The starting design was a nanobody set against a largely helical face of a YARHG domain-containing protein from a Gammaproteobacteria bacterium.

Target sequence: MNIPISVSECEQIGRFHYLLASGHYNGDGQMTAVEKKEFFIDARHWFERAYVYGGSDFSRRYTKICEEHIAELNKKCRPAPALYAVQTNA

Starting nanobody: QVQLVESGGGLVQAGGSLRLSCAASGYQGSIYEMGWFRQAPGKEREGVAAMRMRRKRTLYADSVKGRFTISRDKGKNTVYLQMDSLKPEDTATYYCAATDKRQSSEASAHWGQGTQVTVSS

Predicted structure:
């Protein structure tokens, strides 16, 4: 076990990525749909961890919200990650 | 063992600058993201800036955009936070964090012990 991190710290990492994905204003340019999806995936991971280890209702709700955003973005950006070279159906 | 060491904090007057550094050691694989969070007394910890290490994509909270710059040493797992035009509201303990990119219960995050930044008016 190598988790030296509190439930609150997990939530703050989740919130940071959620705000990045939602805002379009951070970084050097416009965020692509692929980048947005990656940030929502990161946010979901950390919110889920906070809920699982700490029972946070806030994090449980935001886990689901992130999943909904990811599903929406999957419709728009059937990505072909470098590891998979997956064919898109778009 | 994974270890993050922050340095560079201190006391500075408003309008001044500080440069924080964070060196990560003990990682066996690649680091996905390194960044900085801060916590002022009585407030929740908030994300400040981060870098996707692979592409050096920089990310900033709105409150620091244009004043803070995150950077890294070439080929090293050391990141820096250049903080310019500092304001009293930037006063906080600043923590370095590093994460890997995994969507499993085995994903890890590590934090440094924090470095104090105090901005006097």
């Amino acid at each position: 076990m190598n988790i030296p991190i509190s439930v609150s710290e997990c939530e703050q990492i989740g919130r940071f990525h959620y705000l990045l994905a939602s805002g379009h204003y951070n970084g050097d340019g416009q965020m692509t749909a692929v980048e947005k999806k990656e940030f929502f995936i990161d946010a979901r991971h950390w919110f889920e961890r906070a809920y699982v280890y700490g029972g946070s209702d806030f994090s449980r709700r935001y886990t689901k919200i992130c999943e909904e955003h990811i599903a929406e973005l999957n419709k728009k950006c059937r990505p072909a990650p470098a590891l998979y070279a997956v064919q898109t159906n778009a | 063992q994974v270890q993050l060491v922050e340095s560079g904090g201190g006391l500075v007057q408003a309008g001044g600058s500080l440069r924080l550094s964070c060196a990560a050691s003990g990682y066996q694989g690649s680091i996905y993201e390194m960044g900085w969070f801060r916590q002022a007394p009585g407030k929740e910890r908030e994300g400040v800036a981060a870098m996707r290490m692979r592409r050096k994509r920089t990310l900033y909270a709105d409150s620091v955009k244009g004043r803070f710059t995150i950077s890294r040493d070439k080929g090293k797992n050391t990141v820096y936070l250049q903080m310019d035009s500092l304001k009293p509201e930037d006063t906080a303990t600043y923590y370095c964090a590093a994460t890997d990119k995994r969507q499993s219960s085995e994903a890890s995050a590590h934090w440094g012990q924090g470095t104090q930044v105090t901005v006097s008016s």

Residues are numbered sequentially along each chain, not by an antibody scheme. The nanobody used its framework as well as its loops: F37 and W111 lay against the target helix carrying E9, Q12, I13 and F16, while E44 and R45 formed salt bridges with target R15 and E9. In CDR1, Y32 and E33 hydrogen-bonded to target D42 and H17. In CDR2, R52 and R57 paired with target D42 and E35, and A50 and L59 covered target F16, L20 and F39. CDR3 met target W46 and R49.

All structures and binding effects here were computed, and experiments might show something different. Each mutant carried substitutions in the nanobody and was compared with the parent sequence, meaning the best design up to that point.

## S104E

There was reason to expect that S104E made binding neither stronger nor weaker, so the parent sequence stayed. This CDR3 position only grazed target H45, whether serine or glutamate. Elsewhere, binder R57 and Y60 picked up contacts with target D28 and G27, to no evident benefit.

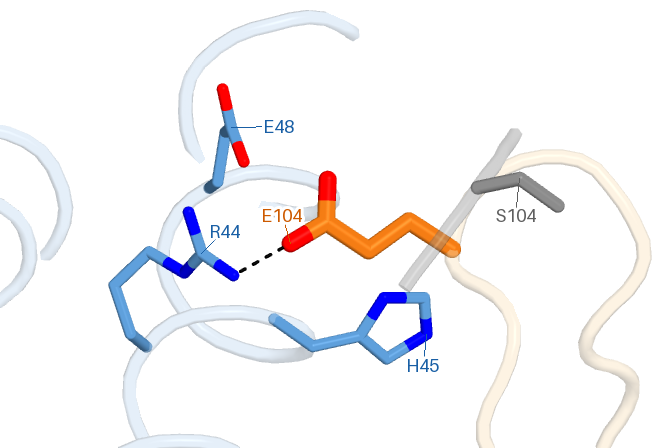
S104E beside target R44, H45 and E48, with the old side chain gray, the new one orange and target residues blue. Dashes in these pictures mark polar contacts in a single prediction; the description keeps to bonds found in a majority of the models.

## A107S

The A107S mutant's predicted affinity was maintained, and the substitution was not kept. Serine preserved this CDR3 position's backbone hydrogen bond to target R49, added a hydrogen bond to target H45, and rested against H45 and W46. The added contacts did not translate into an advantage.

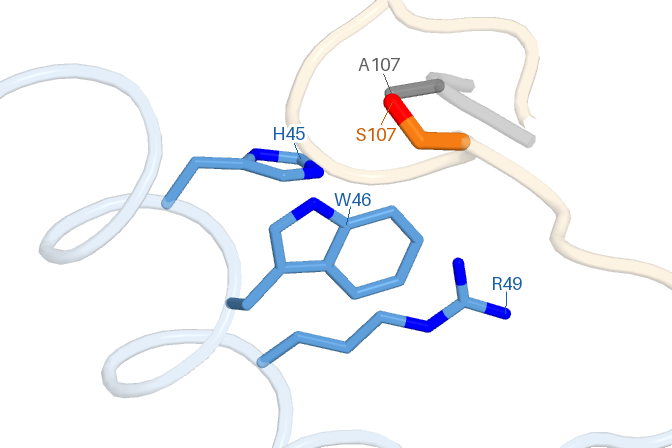
A107S with target H45, W46 and R49.

## R52I

In the R52I mutant, the modelled interaction was weakened, and arginine was retained. It had lain along target F39 and ended in a salt bridge with D42. Isoleucine could not be placed reliably, but a short, uncharged side chain would presumably forfeit that pairing.

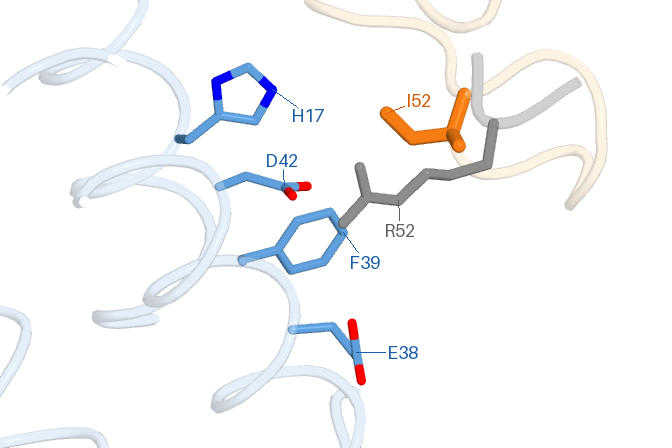
R52I among target H17, E38, F39 and D42.

## A107N

The A107N mutant was predicted to bind about equally well and was set aside. Asparagine only brushed target R49, and the backbone hydrogen bond was gone, suggesting that this bond contributed little on its own.

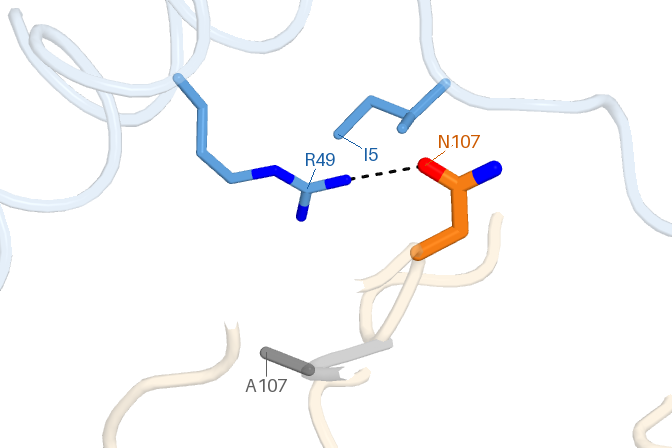
A107N near target I5 and R49, with the old binder laid onto the new pose.

## R52L and S108D

R52L with S108D was expected to make binding weaker, and neither was kept. Leucine still met target F39 but offered D42 no salt bridge, while the new CDR3 aspartate gave up serine's faint contact with target W46 and R49. The nanobody shifted, separating Y32 from target D42 and F37 from target Q12 and I13. Losing the arginine was a plausible cause, though the aspartate may have contributed.

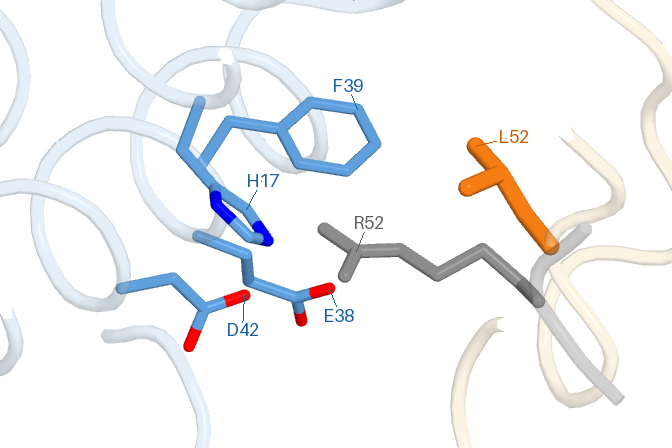
R52L with target H17, E38, F39 and D42.

## S105T

The S105T mutant's computed affinity held level, leaving the parent sequence in place. Serine at this CDR3 position had hardly reached target R49, and threonine found no consistent partner. A new contact between binder H110 and target N2 made no apparent difference.

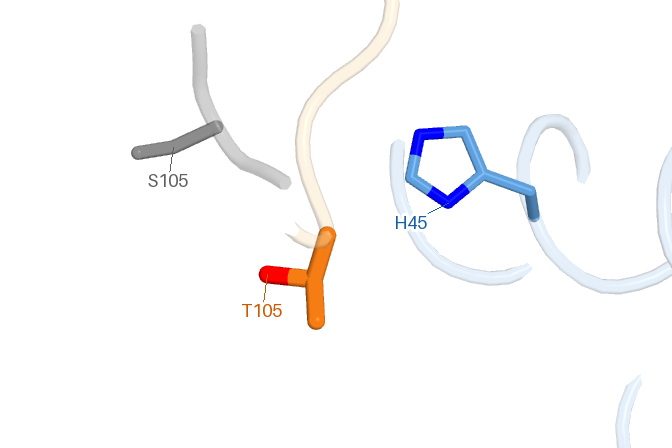
S105T near target H45, with the old binder superposed on the new pose.

## R52Q and R102S

In the mutant combining R52Q and R102S, the predicted interaction was greatly weakened, and both were dropped. No dependable pose emerged. R102 in CDR3 had only skimmed target H45, so I would suspect the loss of R52's hold on target F39 and D42, although the effects were not separated.

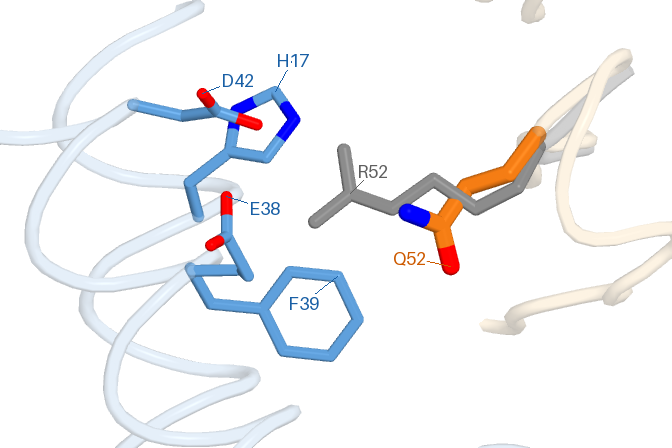
R52Q laid onto the parent's pose, with target H17, E38, F39 and D42.

## S105Q and S108W

The mutant carrying S105Q and S108W was predicted to bind worse and went no further. Both serines had lightly touched target R49, and S108 also target W46. A bulky tryptophan might have crowded this edge, but the mutant's placement was too uncertain to tell.

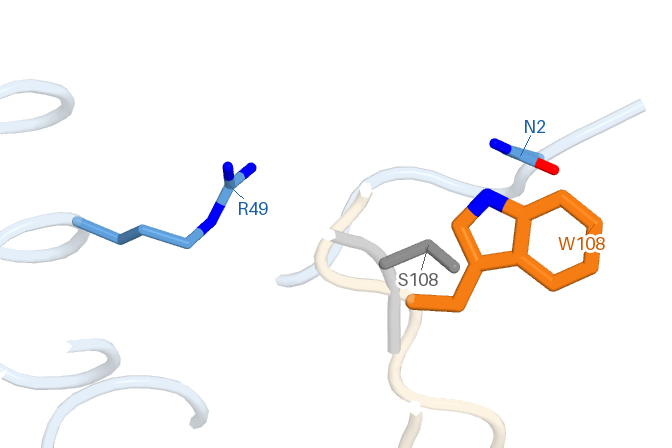
S108W beside target N2 and R49.

## R57D and R102Y

There was reason to expect that R57D with R102Y made binding far weaker, so the parent sequence stood. Aspartate put a negative charge where arginine had paired with target E35, while tyrosine replaced a marginal contact with target H45. Repulsion was a reasonable guess, but with both changed and no trustworthy pose it remained a guess.

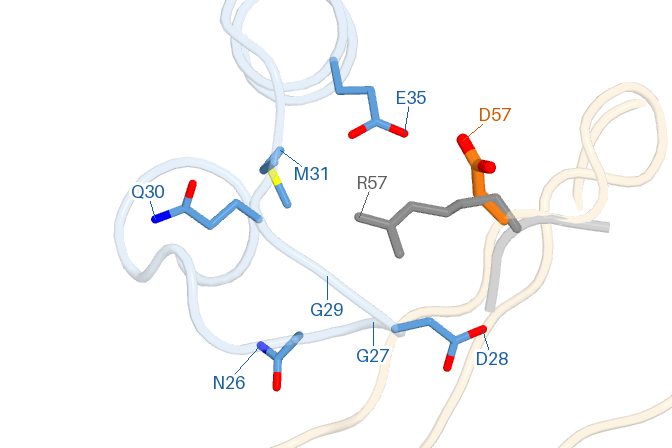
R57D laid onto the parent's pose, beside target residues N26 through M31 and E35.

## S104A and A107T

With S104A and A107T, predicted affinity was maintained, and neither was carried forward. The backbone of A104 hydrogen-bonded to target H45, and T107 leaned on target W46 while keeping its backbone bond to R49. As with serine, modest extra contact from position 107 seemed to count for little.

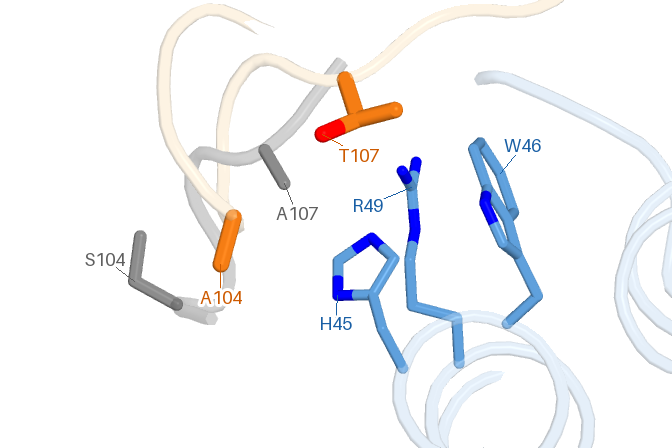
A107T and S104A with target H45, W46 and R49.

## S105G and A109D

In the S105G and A109D mutant, the modelled interaction was severely weakened, and the pair was discarded. A109 in CDR3 had sat against target W46, where a carboxylate would probably pay heavily for shedding water. Glycine might also have loosened the loop, and there was no reliable pose to distinguish these explanations.

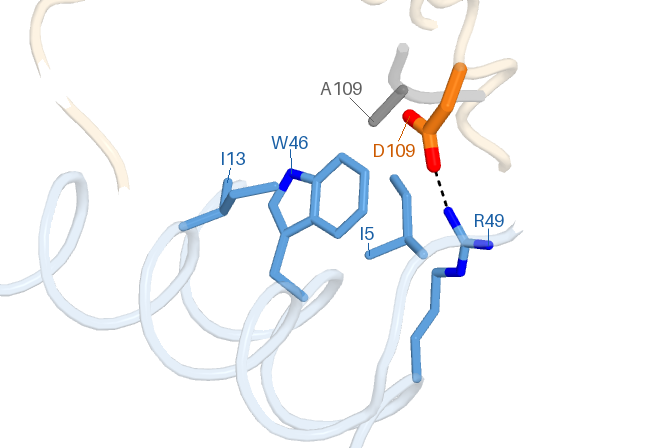
A109D among target I5, I13, W46 and R49.

## E106G and S108T

The E106G and S108T mutant was predicted to bind about as well as the parent sequence, which stayed. E106 in CDR3 had lacked a stable partner, and glycine merely grazed target R49. Threonine reproduced serine's light contact with target W46 and R49, so both positions looked peripheral.

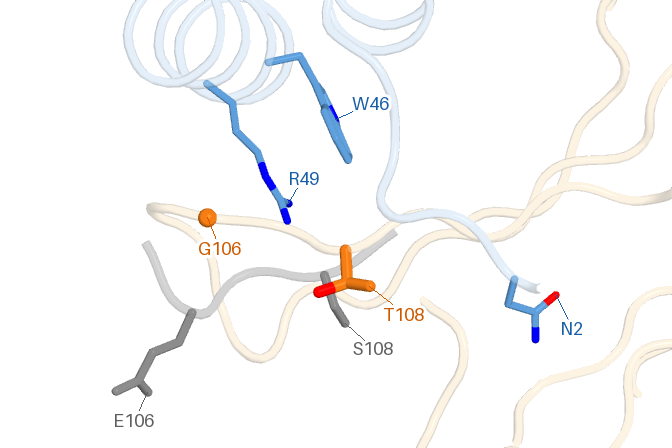
S108T and E106G near target N2, W46 and R49.

## G29D and A107Y

G29D with A107Y was expected to make binding stronger, and this mutant became the parent sequence. Position 29 in CDR1 made no lasting target contact before or after. Tyrosine kept the backbone bond to target R49, spread across target D42, H45 and W46, and hydrogen-bonded to D42. A broad ring with a polar tip suited these aromatic and acidic neighbors, making it the likelier contributor, though it was never tested apart from G29D.

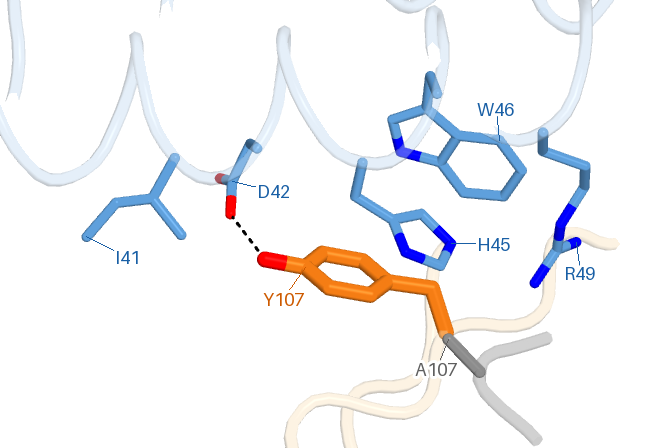
A107Y with target I41, D42, H45, W46 and R49.

## S105P and Y107M

With S105P and Y107M, computed affinity decreased, and neither was adopted. Methionine preserved the contacts with target H45, W46 and R49 but lost those with D42. Proline gave up a slight contact with target H45 and may have constrained the loop, so either substitution could have been responsible.

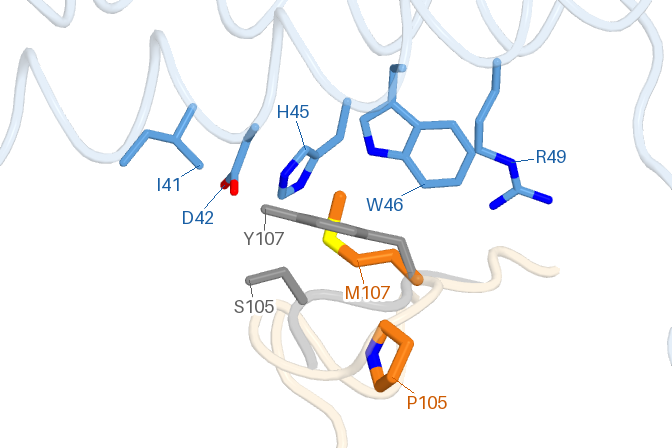
Y107M and S105P beside target I41, D42, H45, W46 and R49.

## R52Y and Y107N

In the R52Y and Y107N mutant, the predicted interaction was much weakened, and the parent sequence was retained. Both original side chains had engaged target D42, with R52 also covering target F39 and Y107 target H45 and W46. Replacing them together probably stripped much of that patch, although the resulting pose was uncertain.

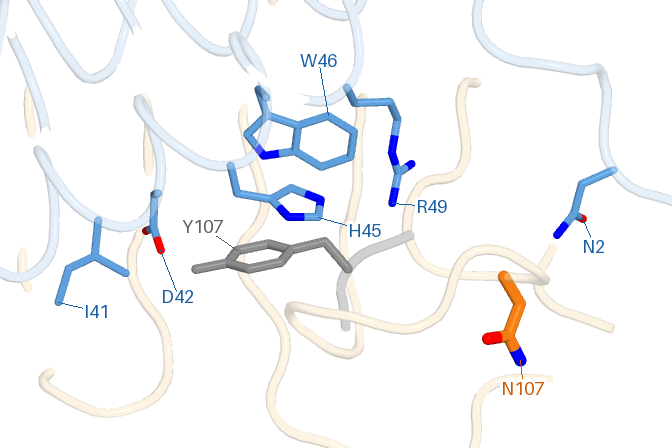
Y107N laid onto the parent's pose, with target residues including D42, H45, W46 and R49.

## Y107R and A109V

The Y107R and A109V mutant was predicted to bind far worse and was dropped. Yet arginine formed a salt bridge with target D42 and kept the contacts with H45, W46 and R49, while valine touched target I5 as well as W46. These contacts did not explain the loss. The cost of confining a flexible, charged side chain, or a tight fit around valine, might have contributed.

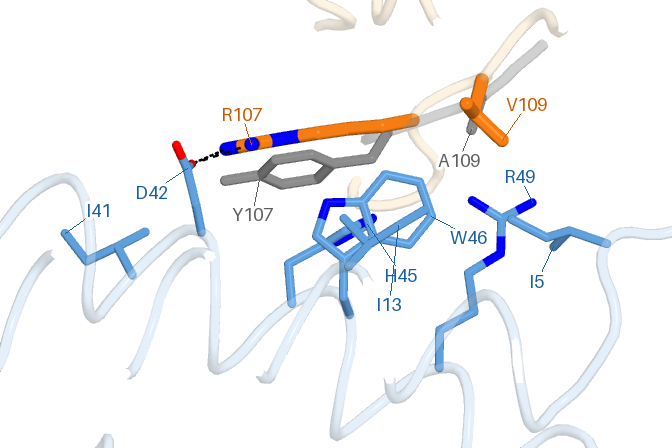
Y107R and A109V with target residues including I5, D42, H45, W46 and R49.

## R57Y

There was reason to expect that R57Y made binding far weaker, so arginine stayed. In the parent sequence it had formed a salt bridge with target E35 and a hydrogen bond to the backbone of target G29. Tyrosine lay against E35 and hydrogen-bonded to it, but supplied neither the charge nor the link to the loop. A neutral hydrogen bond was apparently a poor replacement.

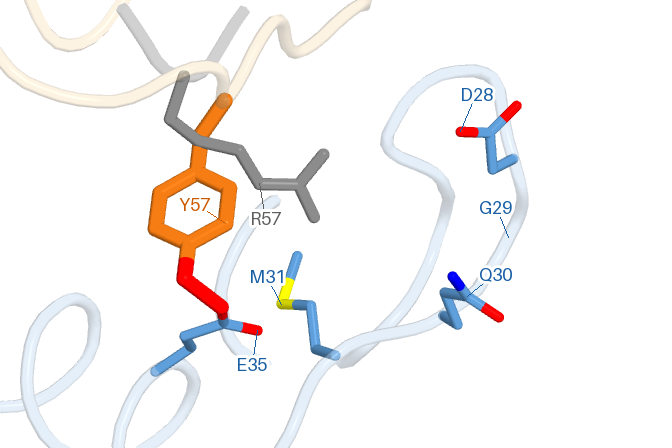
R57Y beside target D28, G29, Q30, M31 and E35.

## R57E and T58E

With R57E and T58E, predicted affinity fell sharply, and both were rejected. R57 had engaged target E35 and G29, and its CDR2 neighbor T58 had just reached target D28. The mutant had no well-defined placement, but adjacent glutamates would probably be repelled by this acidic surface.

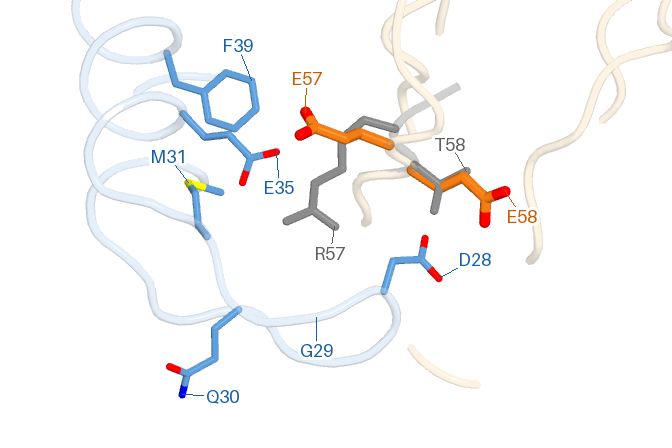
R57E and T58E laid onto the parent's pose, near target D28 through M31, E35 and F39.

## T99F

In the T99F mutant, the modelled interaction was strengthened, and it became the parent sequence. Threonine at this CDR3 position had by then only a glancing contact with target W46, whereas phenylalanine nestled against target I13, F16 and H17, probably filling an underused, largely nonpolar space. Binder Y32 exchanged its hydrogen bond to target D42 for bonds to H17 and W46, and the backbone of binder G47 bonded to target Y25. Binder F37 lost contact with target Q12 and I13, so the gain may have reflected this rearrangement as well as the ring itself.

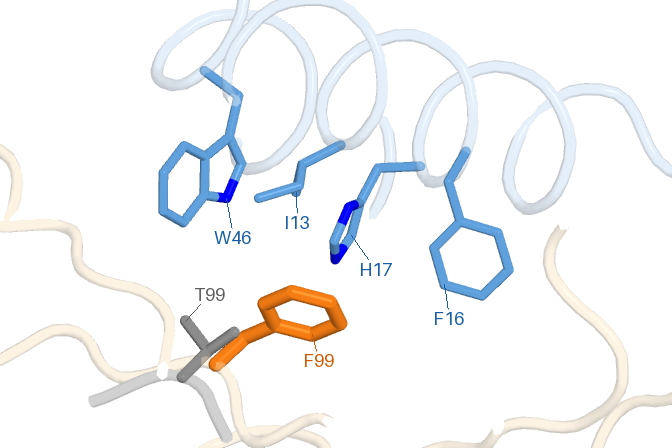
T99F among target I13, F16, H17 and W46.

## The resulting design

The best design overall carried G29D, T99F and A107Y. It was predicted to bind far better than the starting nanobody, with moderate confidence in the modelled interface.

Final nanobody: QVQLVESGGGLVQAGGSLRLSCAASGYQDSIYEMGWFRQAPGKEREGVAAMRMRRKRTLYADSVKGRFTISRDKGKNTVYLQMDSLKPEDTATYYCAAFDKRQSSEYSAHWGQGTQVTVSS

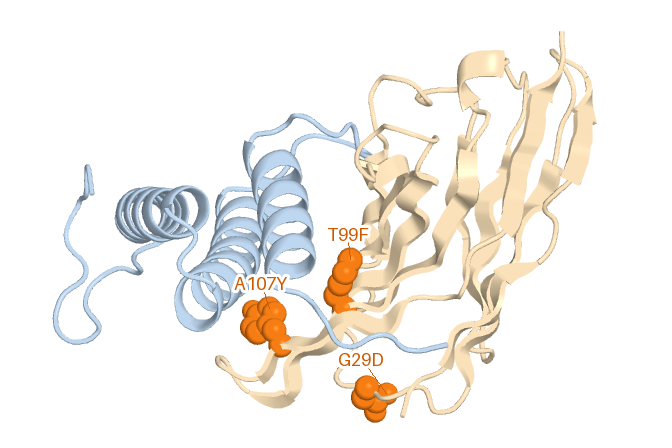
The whole final complex, with the target pale blue, the binder pale orange and the side chains changed from the start as orange spheres.

## What this target wanted

The predictions favored positive charge facing the target's acidic residues: binder R52 against target F39 and D42, and binder R57 between target E35 and the neighboring loop. Every mutant replacing either arginine fared worse, including a single substitution at each. In the final model, binder R55 and K101 extended the pattern through salt bridges with target E38 and D42.

They also favored aromatic side chains in CDR3: phenylalanine at 99 against target I13, F16 and H17, and probably tyrosine at 107 across target D42, H45 and W46, where small polar residues had merely matched alanine. Binder Y32, E33, F37, E44, A50, L59 and W111 supported the interface but were never varied.

The predictions argued against acidic residues around binder positions 57 and 58. Alanine looked safest at 109, against target W46, although aspartate and valine were tried there only alongside other substitutions. Modest changes at binder positions 104, 105, 106 and 108 were tolerated but brought no predicted gain.